# Substitutions in a nanobody designed against barstar from Actinomadura coerulea

Target, the ribonuclease (barnase) inhibitor barstar: MTSPPHWLTLTSDPVPGAVDGHACRTRAAFFHEAARALDLPDYFGHNWDALLDCLRDLDQPALTVARADELLAEEDPRDLAILLEILAEREVPTTFAAAPERMPVLRTRLAAALP

Starting nanobody (VHH): QVQLVESGGGLVQAGGSLRLSCAASGNTFNAKSMGWYRQTPGSQRELVATIEIVMLEFAGNTNYVDSVKGRFTISGDNAKNTVYLQMSSLKPEDTAVYYCNLKKYSYLRGKEYDYWGQGTQVTVSS

The two are predicted to dock like this:
């Protein structure tokens, strides 16, 4: 991936307070961590459509993920593509952090998630 | 959603040239291609030219219908999110309404979507 979209920042800098990609290797774990990190309402349904609906209703949502190379890594690659599509709809400011040695893995996964 | 605005159509003499432009706005993140189609009354829209979007840039393959090869060129400007159709050696049979198209794939919905502009008239007189 030569250039990420303008709403997506890739960094190897530490990102304190981020959602931990290591804790979000599955879809279910990601929804639990995202609900906490984004302060999603109690009625959040823990599915992609529900996440899209919630993000549409939030004022200035933003997402930061540490160890983003591991985010959804146990799922079909289509799940990362769906997440990126959802974030792109509102151009949700998003930071994906990974150690320098893991950055190539993250970039490969992001490139594969584009149509 | 995506909005497409065409411009550059008009009346031109046979043998002349025109440049069509199509500016895309809205969520184009997962766009796969943009292109131009044309339509005359009583006929279906027909492909004229397409350009693939690769890694969010107009850098992919181009494709043309045989009748315009060597006369028309499709290109894109990433900074303006705009595609162009340079039309040269125009013929009366090129007369049509030209429509800009953008194709997106949605992983969330599992299907492809087409977006269309309003169309711009190109008339080539003898």
């Amino acid at each position: 991936m030569t250039s990420p979209p303008h709403w997506l920042t890739l960094t190897s800098d530490p990102v304190p307070g981020a959602v931990d990609g290591h804790a979000c290797r599955t879809r279910a774990a990601f929804f639990h961590e995202a609900a906490r990190a984004l302060d999603l309402p109690d009625y959040f349904g823990h599915n992609w459509d529900a996440l899209l609906d919630c993000l549409r209703d939030l004022d200035q949502p933003a997402l930061t993920v540490a160890r983003a190379d591991e985010l959804l890594a146990e799922e079909d690659p289509r799940d990362l593509a769906i997440l990126l599509e959802i974030l792109a709809e509102r151009e949700v400011p998003t930071t994906f952090a990974a150690a320098p040695e893991r950055m190539p893995v993250l970039r490969t996964r992001l490139a594969a998630a584009l149509p | 959603q995506v909005q497409l605005v065409e411009s550059g159509g008009g009346l031109v003499q046979a043998g002349g040239s025109l440049r069509l432009s199509c500016a895309a706005s809205g969520n184009t993140f997962n766009a796969k291609s943009m292109g131009w189609y044309r339509q005359t009354p009583g006929s279906q829209r027909e492909l004229v030219a397409t350009i693939e979007i690769v890694m969010l840039e107009f850098a992919g393959n181009t494709n043309y219908v045989d009748s315009v090869k060597g006369r028309f060129t499709i290109s894109g400007d990433n900074a303006k999110n705009t595609v162009y159709l340079q039309m040269s050696s125009l013929k009366p049979e090129d007369t049509a309404v030209y429509y800009c198209n953008l194709k997106k794939y949605s992983y969330l919905r599992g299907k492809e979507y087409d977006y269309w502009g309003q169309g711009t008239q190109v008339t080539v007189s003898s």

The site combined a helical surface of the target, including Asp49, Ala81, Ile82, Leu84, Glu85 and Ala88, with residues near the chain ends, such as Pro5, Trp7 and Leu114. In the starting nanobody, Phe29 of CDR1 lay against a largely nonpolar part of this surface, and Met55 and Leu56 of CDR2 reached the target's N-terminal stretch. In CDR3, Ser106 and the backbones of Tyr107 and Leu108 hydrogen-bonded to target Glu85, while Arg109 formed a salt bridge with target Asp49.

All structures were computed, and every statement about binding is a prediction drawn from a modelled interface, not a measurement. Residues are numbered sequentially along each chain, and substitutions always refer to the nanobody.

## Round 1: M55G

M55G, in CDR2, was predicted to be advantageous relative to the starting design. Met55 had rested against target Met1 and Ala111, whereas Gly55 only grazed target Leu114. Contacts alone did not explain the gain, although glycine may have let the loop settle more comfortably. This variant became the current lead.

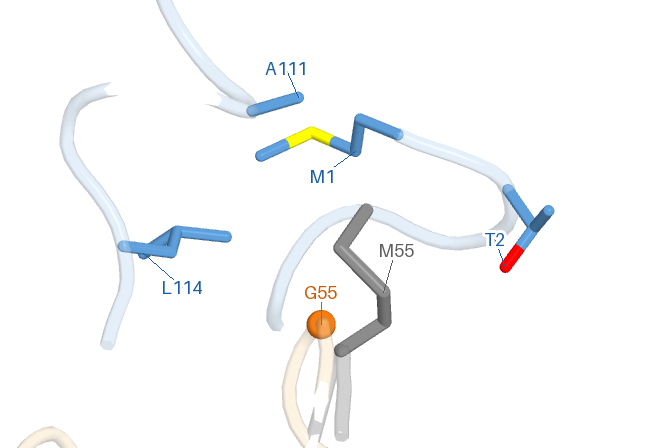
M55G near target Met1, Thr2, Ala111 and Leu114, with the old side chain in gray, the new one in orange and target residues in blue. Each close-up shows one of several predicted models, with close polar atoms joined by dashes; a bond that most other predictions lack is treated as absent in the text.

## Round 2: Y105M

With Y105M in CDR3, the modelled interaction became much weaker. Neither tyrosine nor methionine made a persistent contact with the target here, yet the nanobody adopted a different pose. The effect was presumably indirect, perhaps through the shape of the adjoining segment that bound target Glu85. The current lead was retained.

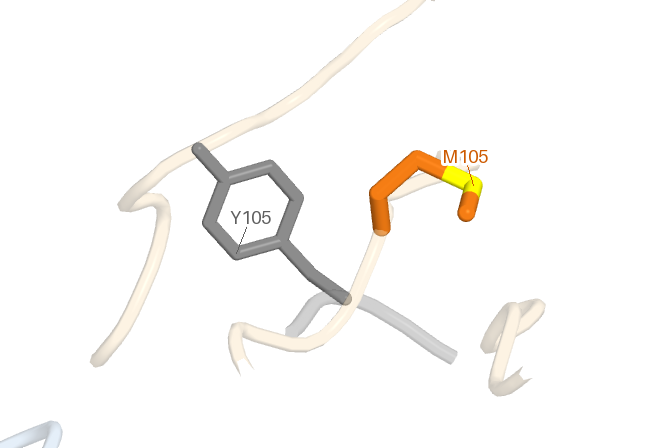
Y105M, with no target residue close enough to be drawn.

## Round 3: N30L+S33G+Y105M

N30L+S33G+Y105M strengthened the modelled interaction. In CDR1, Asn30 had touched and hydrogen-bonded to target Glu85. Leu30 gave up that bond but stayed against Glu85 and also reached Leu114 and Pro115, nonpolar partners well suited to leucine. Position 33 remained off the interface, while Met105 now met target Pro115.

The gain may have come from covering the target's hydrophobic C-terminus, but no single substitution could be credited. Since Y105M alone had been damaging, its effect evidently depended on one or both CDR1 changes. All three were carried forward with Gly55 as the current lead.

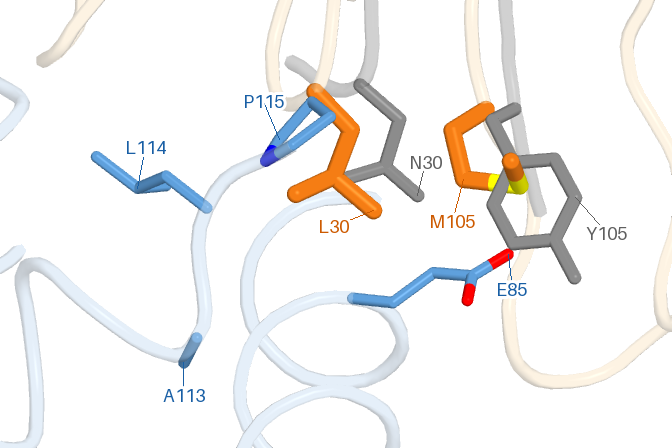
N30L and Y105M beside target Glu85, Ala113, Leu114 and Pro115.

## Round 4: I53P+G55M+E57L

The CDR2 combination I53P+G55M+E57L was predicted to be strongly damaging. Position 53 engaged the target in neither form. The restored Met55 brushed target Thr2 and Ala111 instead of Leu114, and Leu57 lost the faint contact of Glu57 with target Ser3. Elsewhere, nanobody Phe29 lost a contact it had by then acquired with target Glu85. Proline and the removal of glycine could both have constrained the loop, and the variant was set aside.

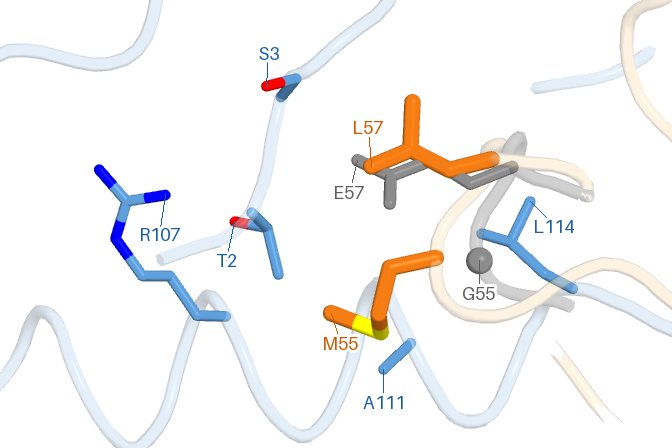
G55M and E57L with target Thr2, Ser3, Arg107, Ala111 and Leu114.

## Round 5: G55N+S106F+L108F

G55N+S106F+L108F left the modelled interaction far weaker than that of the current lead. No reliable arrangement of the complex emerged, so new contacts could not be assigned. Besides replacing Gly55, the variant removed the Ser106 hydroxyl, a partner for target Glu85, and enlarged Leu108, which had fitted against target Ile82. Two added rings may have crowded this part of CDR3.

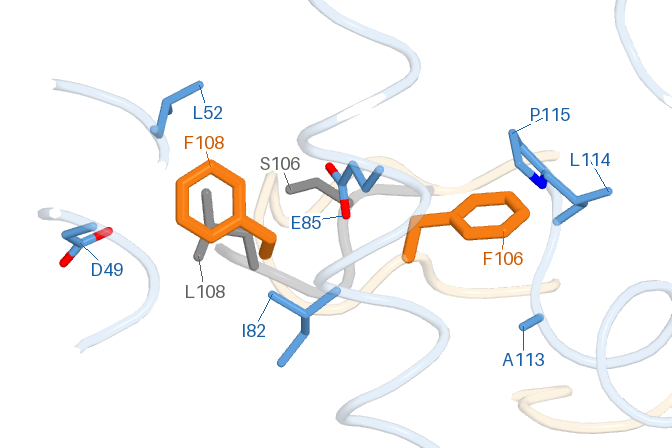
L108F and S106F among target Asp49, Leu52, Ile82, Glu85 and Ala113 to Pro115.

## Round 6: E57H+S106L+Y107H

For E57H+S106L+Y107H, the prediction was a large loss, and the nanobody could not be placed with confidence. In the current lead, Glu57 only skimmed target Ser3, but Ser106 and Tyr107 both bonded to target Glu85, with Tyr107 also lying against Ala81. Leucine's side chain cannot hydrogen-bond, and histidine offers less nonpolar surface than tyrosine, so either CDR3 change could have contributed.

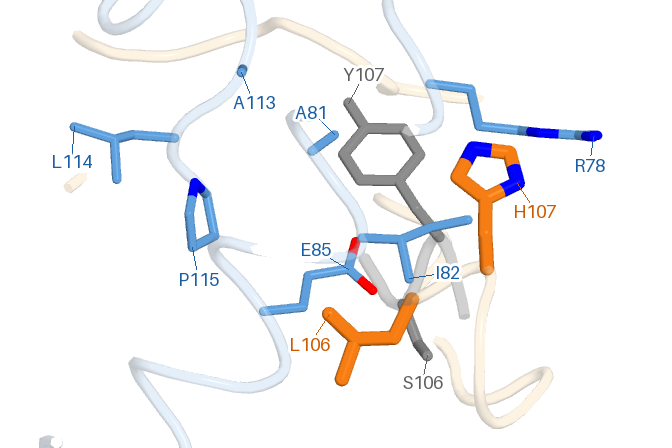
Y107H and S106L near target Arg78, Ala81, Ile82, Glu85 and Ala113 to Pro115.

## Round 7: F29L+S106K+Y107M

F29L+S106K+Y107M was expected to weaken binding substantially. The pose changed, and Leu29 touched target Arg78 instead of the broad patch that Phe29 had covered: Pro5, Trp7, Leu84, Glu85, Ala88 and Leu114. Lys106 lay against target Glu85 without serine's hydrogen bond and formed a salt bridge with Glu89. Met107 kept the backbone bond to Glu85 but exchanged Ala81 for Arg78, Ile82 and Glu85 as packing partners. These new contacts apparently did not compensate for those lost, and the current lead stood.

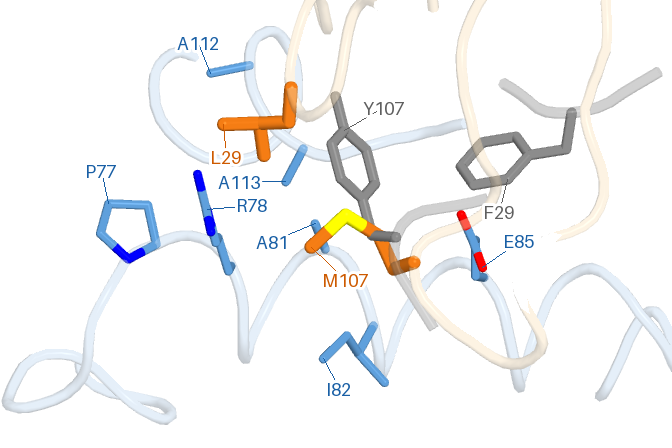
Y107M and F29L with target Pro77, Arg78, Ala81, Ile82, Glu85, Ala112 and Ala113.

## Round 8: G55L+L56A+R109F

The modelled interaction weakened sharply with G55L+L56A+R109F. Gly55 and Leu56 had both touched target Leu114, the former only lightly, and neither replacement held on to the target. In an altered pose, Phe109 leaned on target Leu52, having lost the salt bridge of Arg109 with Asp49. A phenyl ring suits a leucine neighbour but cannot pair with a carboxylate. The CDR2 and CDR3 effects could not be separated, and none of the changes was kept.

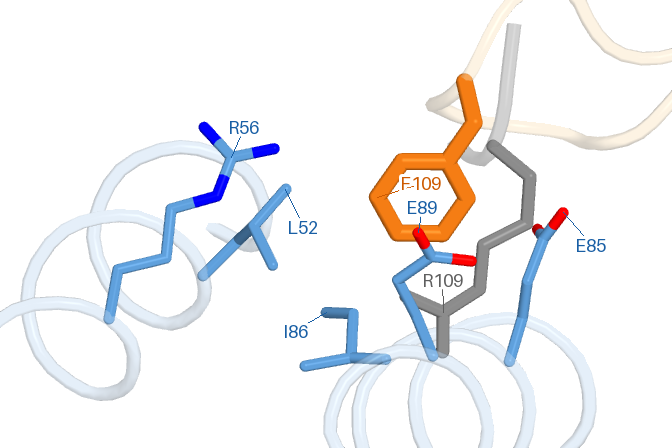
R109F near target Leu52, Arg56, Glu85, Ile86 and Glu89, with the old binder laid onto the new pose.

## Round 9: M34V+L56G+E57I

M34V+L56G+E57I was predicted to be highly damaging. Position 34, in CDR1, stayed away from the target. Gly56 lost the hydrophobic contact of Leu56 with target Leu114, and Ile57 did not reproduce the slight touch of Glu57 on target Ser3. CDR2 thus appeared to loosen its hold, although an internal effect of M34V was also possible. The current lead was unchanged.

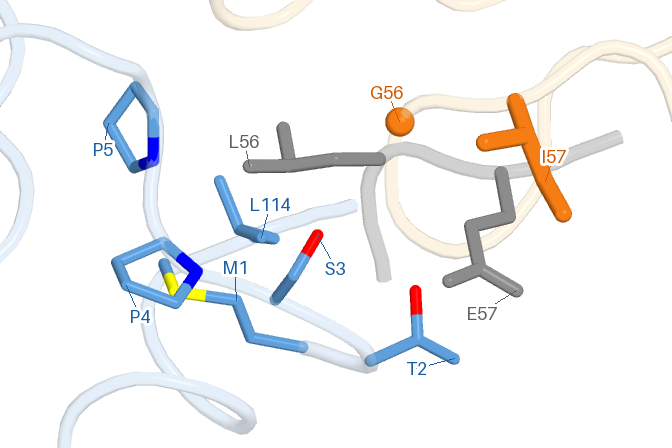
L56G and E57I beside target Met1 to Pro5 and Leu114.

## Round 10: S106L

On its own, S106L made the modelled interaction much weaker, and no dependable pose was found. Leucine replaced a small hydrogen-bond donor with a branched hydrocarbon next to the carboxylate of target Glu85, so both lost polarity and added bulk were plausible causes. This substitution could by itself have accounted for the outcome of round 6.

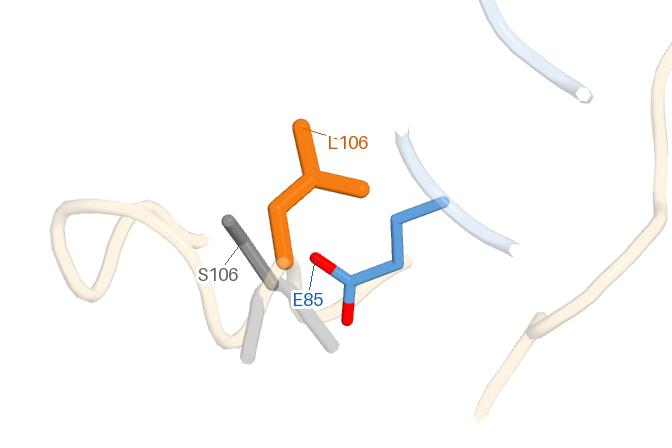
S106L next to target Glu85.

## Round 11: L56G

L56G alone was predicted to be damaging, though less so than the combination in round 9. Leu56 had sat against target Leu114, which Gly56 scarcely reached. Nanobody Asn27 gained contact with target Ala88, but Met105 came away from target Pro115. The leucine therefore seemed to help hold the nanobody against the target's C-terminus, and it was kept.

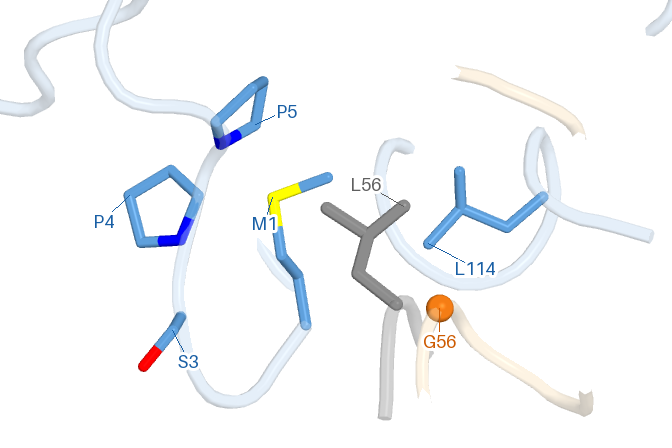
L56G with target Met1, Ser3, Pro4, Pro5 and Leu114.

## Round 12: N27S+F29Y+S106Q

A steep fall in predicted binding followed N27S+F29Y+S106Q, whose placement on the target was uncertain. Asn27 had made only glancing contact with target Ala88 and Glu89. Tyr29 added a hydroxyl to a ring that had occupied mostly nonpolar surroundings. Glutamine can donate hydrogen bonds, but at position 106 it may have been too long to meet target Glu85 as serine did. The current lead again remained in place.

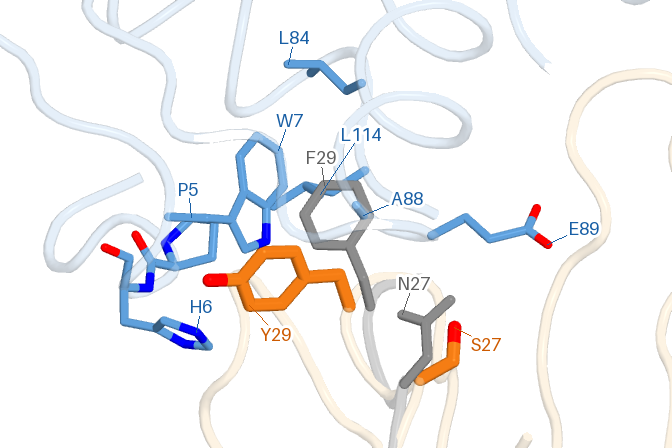
F29Y and N27S near target Pro5, His6, Trp7, Leu84, Ala88, Glu89 and Leu114, with the variant laid onto the earlier design's pose.

## Round 13: S106Y

The single substitution S106Y greatly weakened the modelled interaction. Tyr106 lay against target Glu85 without hydrogen-bonding to it, and nanobody Phe29 lost its own contact with that residue. A hydroxyl was evidently not enough, and probably had to sit close to the backbone, as in serine. Ser106 was retained.

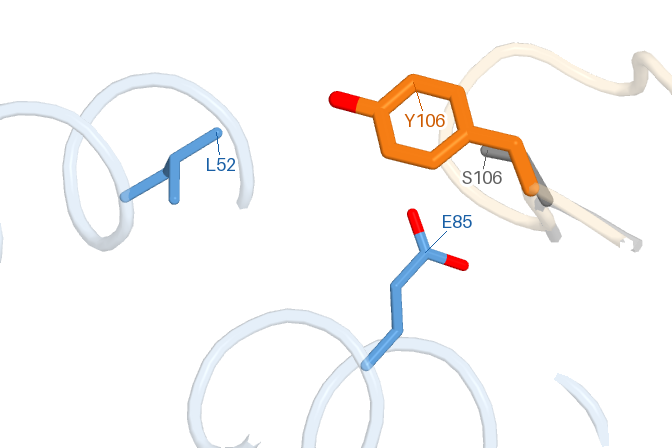
S106Y beside target Leu52 and Glu85.

## Round 14: N27V+S106H+L108R

N27V+S106H+L108R was predicted to be severely damaging and yielded no trustworthy pose. Valine replaced the peripheral Asn27, histidine put a ring where Ser106 had bonded to target Glu85, and arginine introduced a charge where Leu108 had met the nonpolar target Ile82. Given the earlier results at position 106, the loss could not be pinned on L108R.

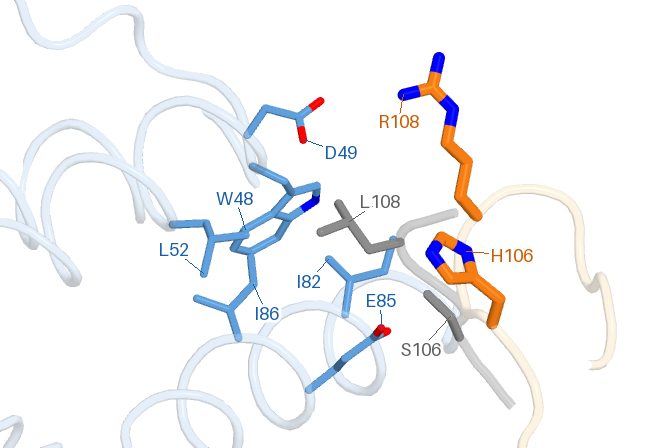
L108R and S106H with target Trp48, Asp49, Leu52, Ile82, Glu85 and Ile86, with the variant laid onto the earlier design's pose.

## Round 15: G55K+S106K+Y107N

With G55K+S106K+Y107N, expected binding dropped far below that of the current lead. The complex had no well-defined arrangement. The substitutions removed the flexible Gly55, the Ser106 hydroxyl and the Tyr107 ring together. Although lysine complements the charge of target Glu85, neither variant carrying Lys106 fared well, consistent with geometry mattering more than charge at this position.

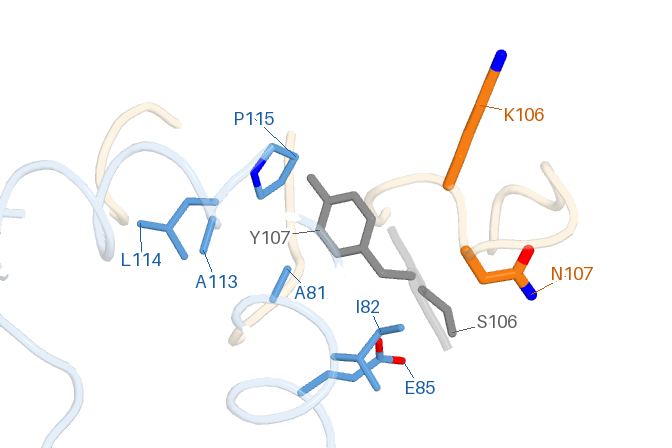
Y107N and S106K near target Ala81, Ile82, Glu85 and Ala113 to Pro115, with the variant laid onto the earlier design's pose.

## Round 16: Y107N

Y107N by itself was predicted to be very damaging, leaving the binding mode unresolved. Tyr107 had bonded to target Glu85 through its backbone, which asparagine could in principle also do. The loss therefore suggested a role for the aromatic side chain, either in covering target Ala81 or in holding the CDR3 backbone in position. The tyrosine was kept.

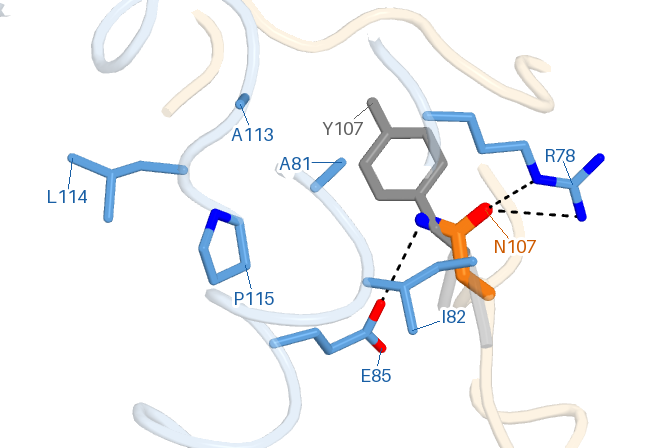
Y107N among target Arg78, Ala81, Ile82, Glu85 and Ala113 to Pro115.

## Round 17: I53F+E57T+L108H

The modelled interaction was far weaker for I53F+E57T+L108H, and no convincing pose was obtained. Ile53 had not engaged the target, and Glu57 had done so only marginally. Leu108 had both contacted target Ile82 and bonded to Glu85 through its backbone. The more polar histidine may have suited that setting poorly, although Phe53 could also have distorted CDR2. The variant was not adopted.

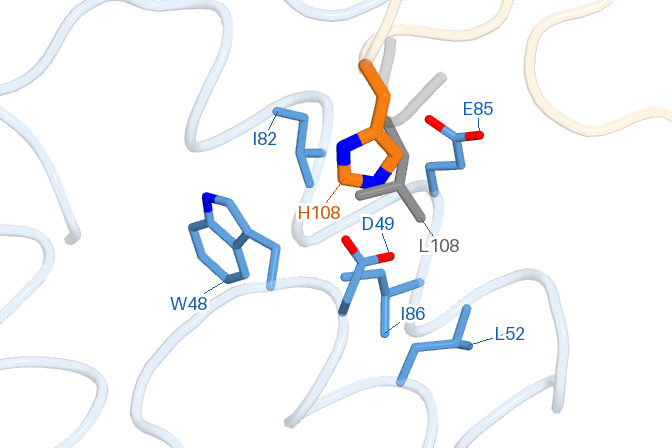
L108H near target Trp48, Asp49, Leu52, Ile82, Glu85 and Ile86, with the variant laid onto the earlier design's pose.

## The final design

The best design overall came from round 3 and carried N30L+S33G+M55G+Y105M. Its interface was modelled with confidence, and its predicted interaction was much stronger than that of the starting nanobody.

Final sequence: QVQLVESGGGLVQAGGSLRLSCAASGNTFLAKGMGWYRQTPGSQRELVATIEIVGLEFAGNTNYVDSVKGRFTISGDNAKNTVYLQMSSLKPEDTAVYYCNLKKMSYLRGKEYDYWGQGTQVTVSS

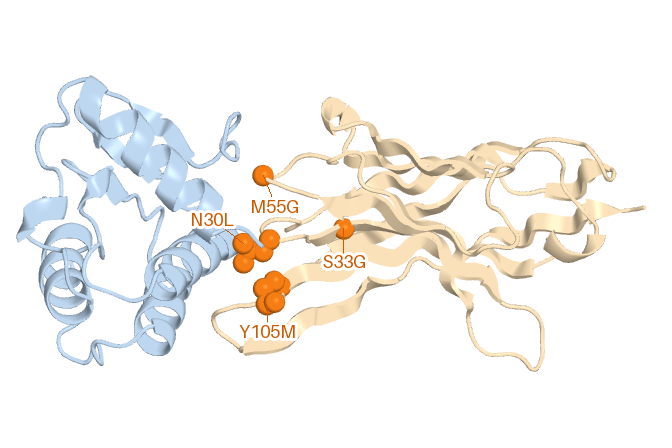
The final complex, with the target in pale blue, the nanobody in pale orange and side chains that differ from the start as orange spheres.

## What the predictions favored

The predictions favored a CDR3 that surrounded target Glu85 with hydrogen bonds, from Ser106 and the backbones of residues 107 and 108. Position 106 appeared to need a small polar side chain, and 107 a large aromatic one beside target Ala81. Leu108 against target Ile82 and the positively charged Arg109 opposite target Asp49 completed this segment, although neither was varied alone.

Around this polar centre, the favored contacts were largely hydrophobic. Phe29, also never varied alone, covered the patch around target Pro5, Trp7, Leu84 and Ala88. Leu30 and Leu56 met target Leu114, while Leu30, Lys32 and Met105 lay against Pro115. Glycine was preferred to methionine at position 55.

The clearest changes to avoid were bulk at position 106, a small polar residue at 107, removal of the Leu56 side chain, and Met105 without its accompanying CDR1 substitutions.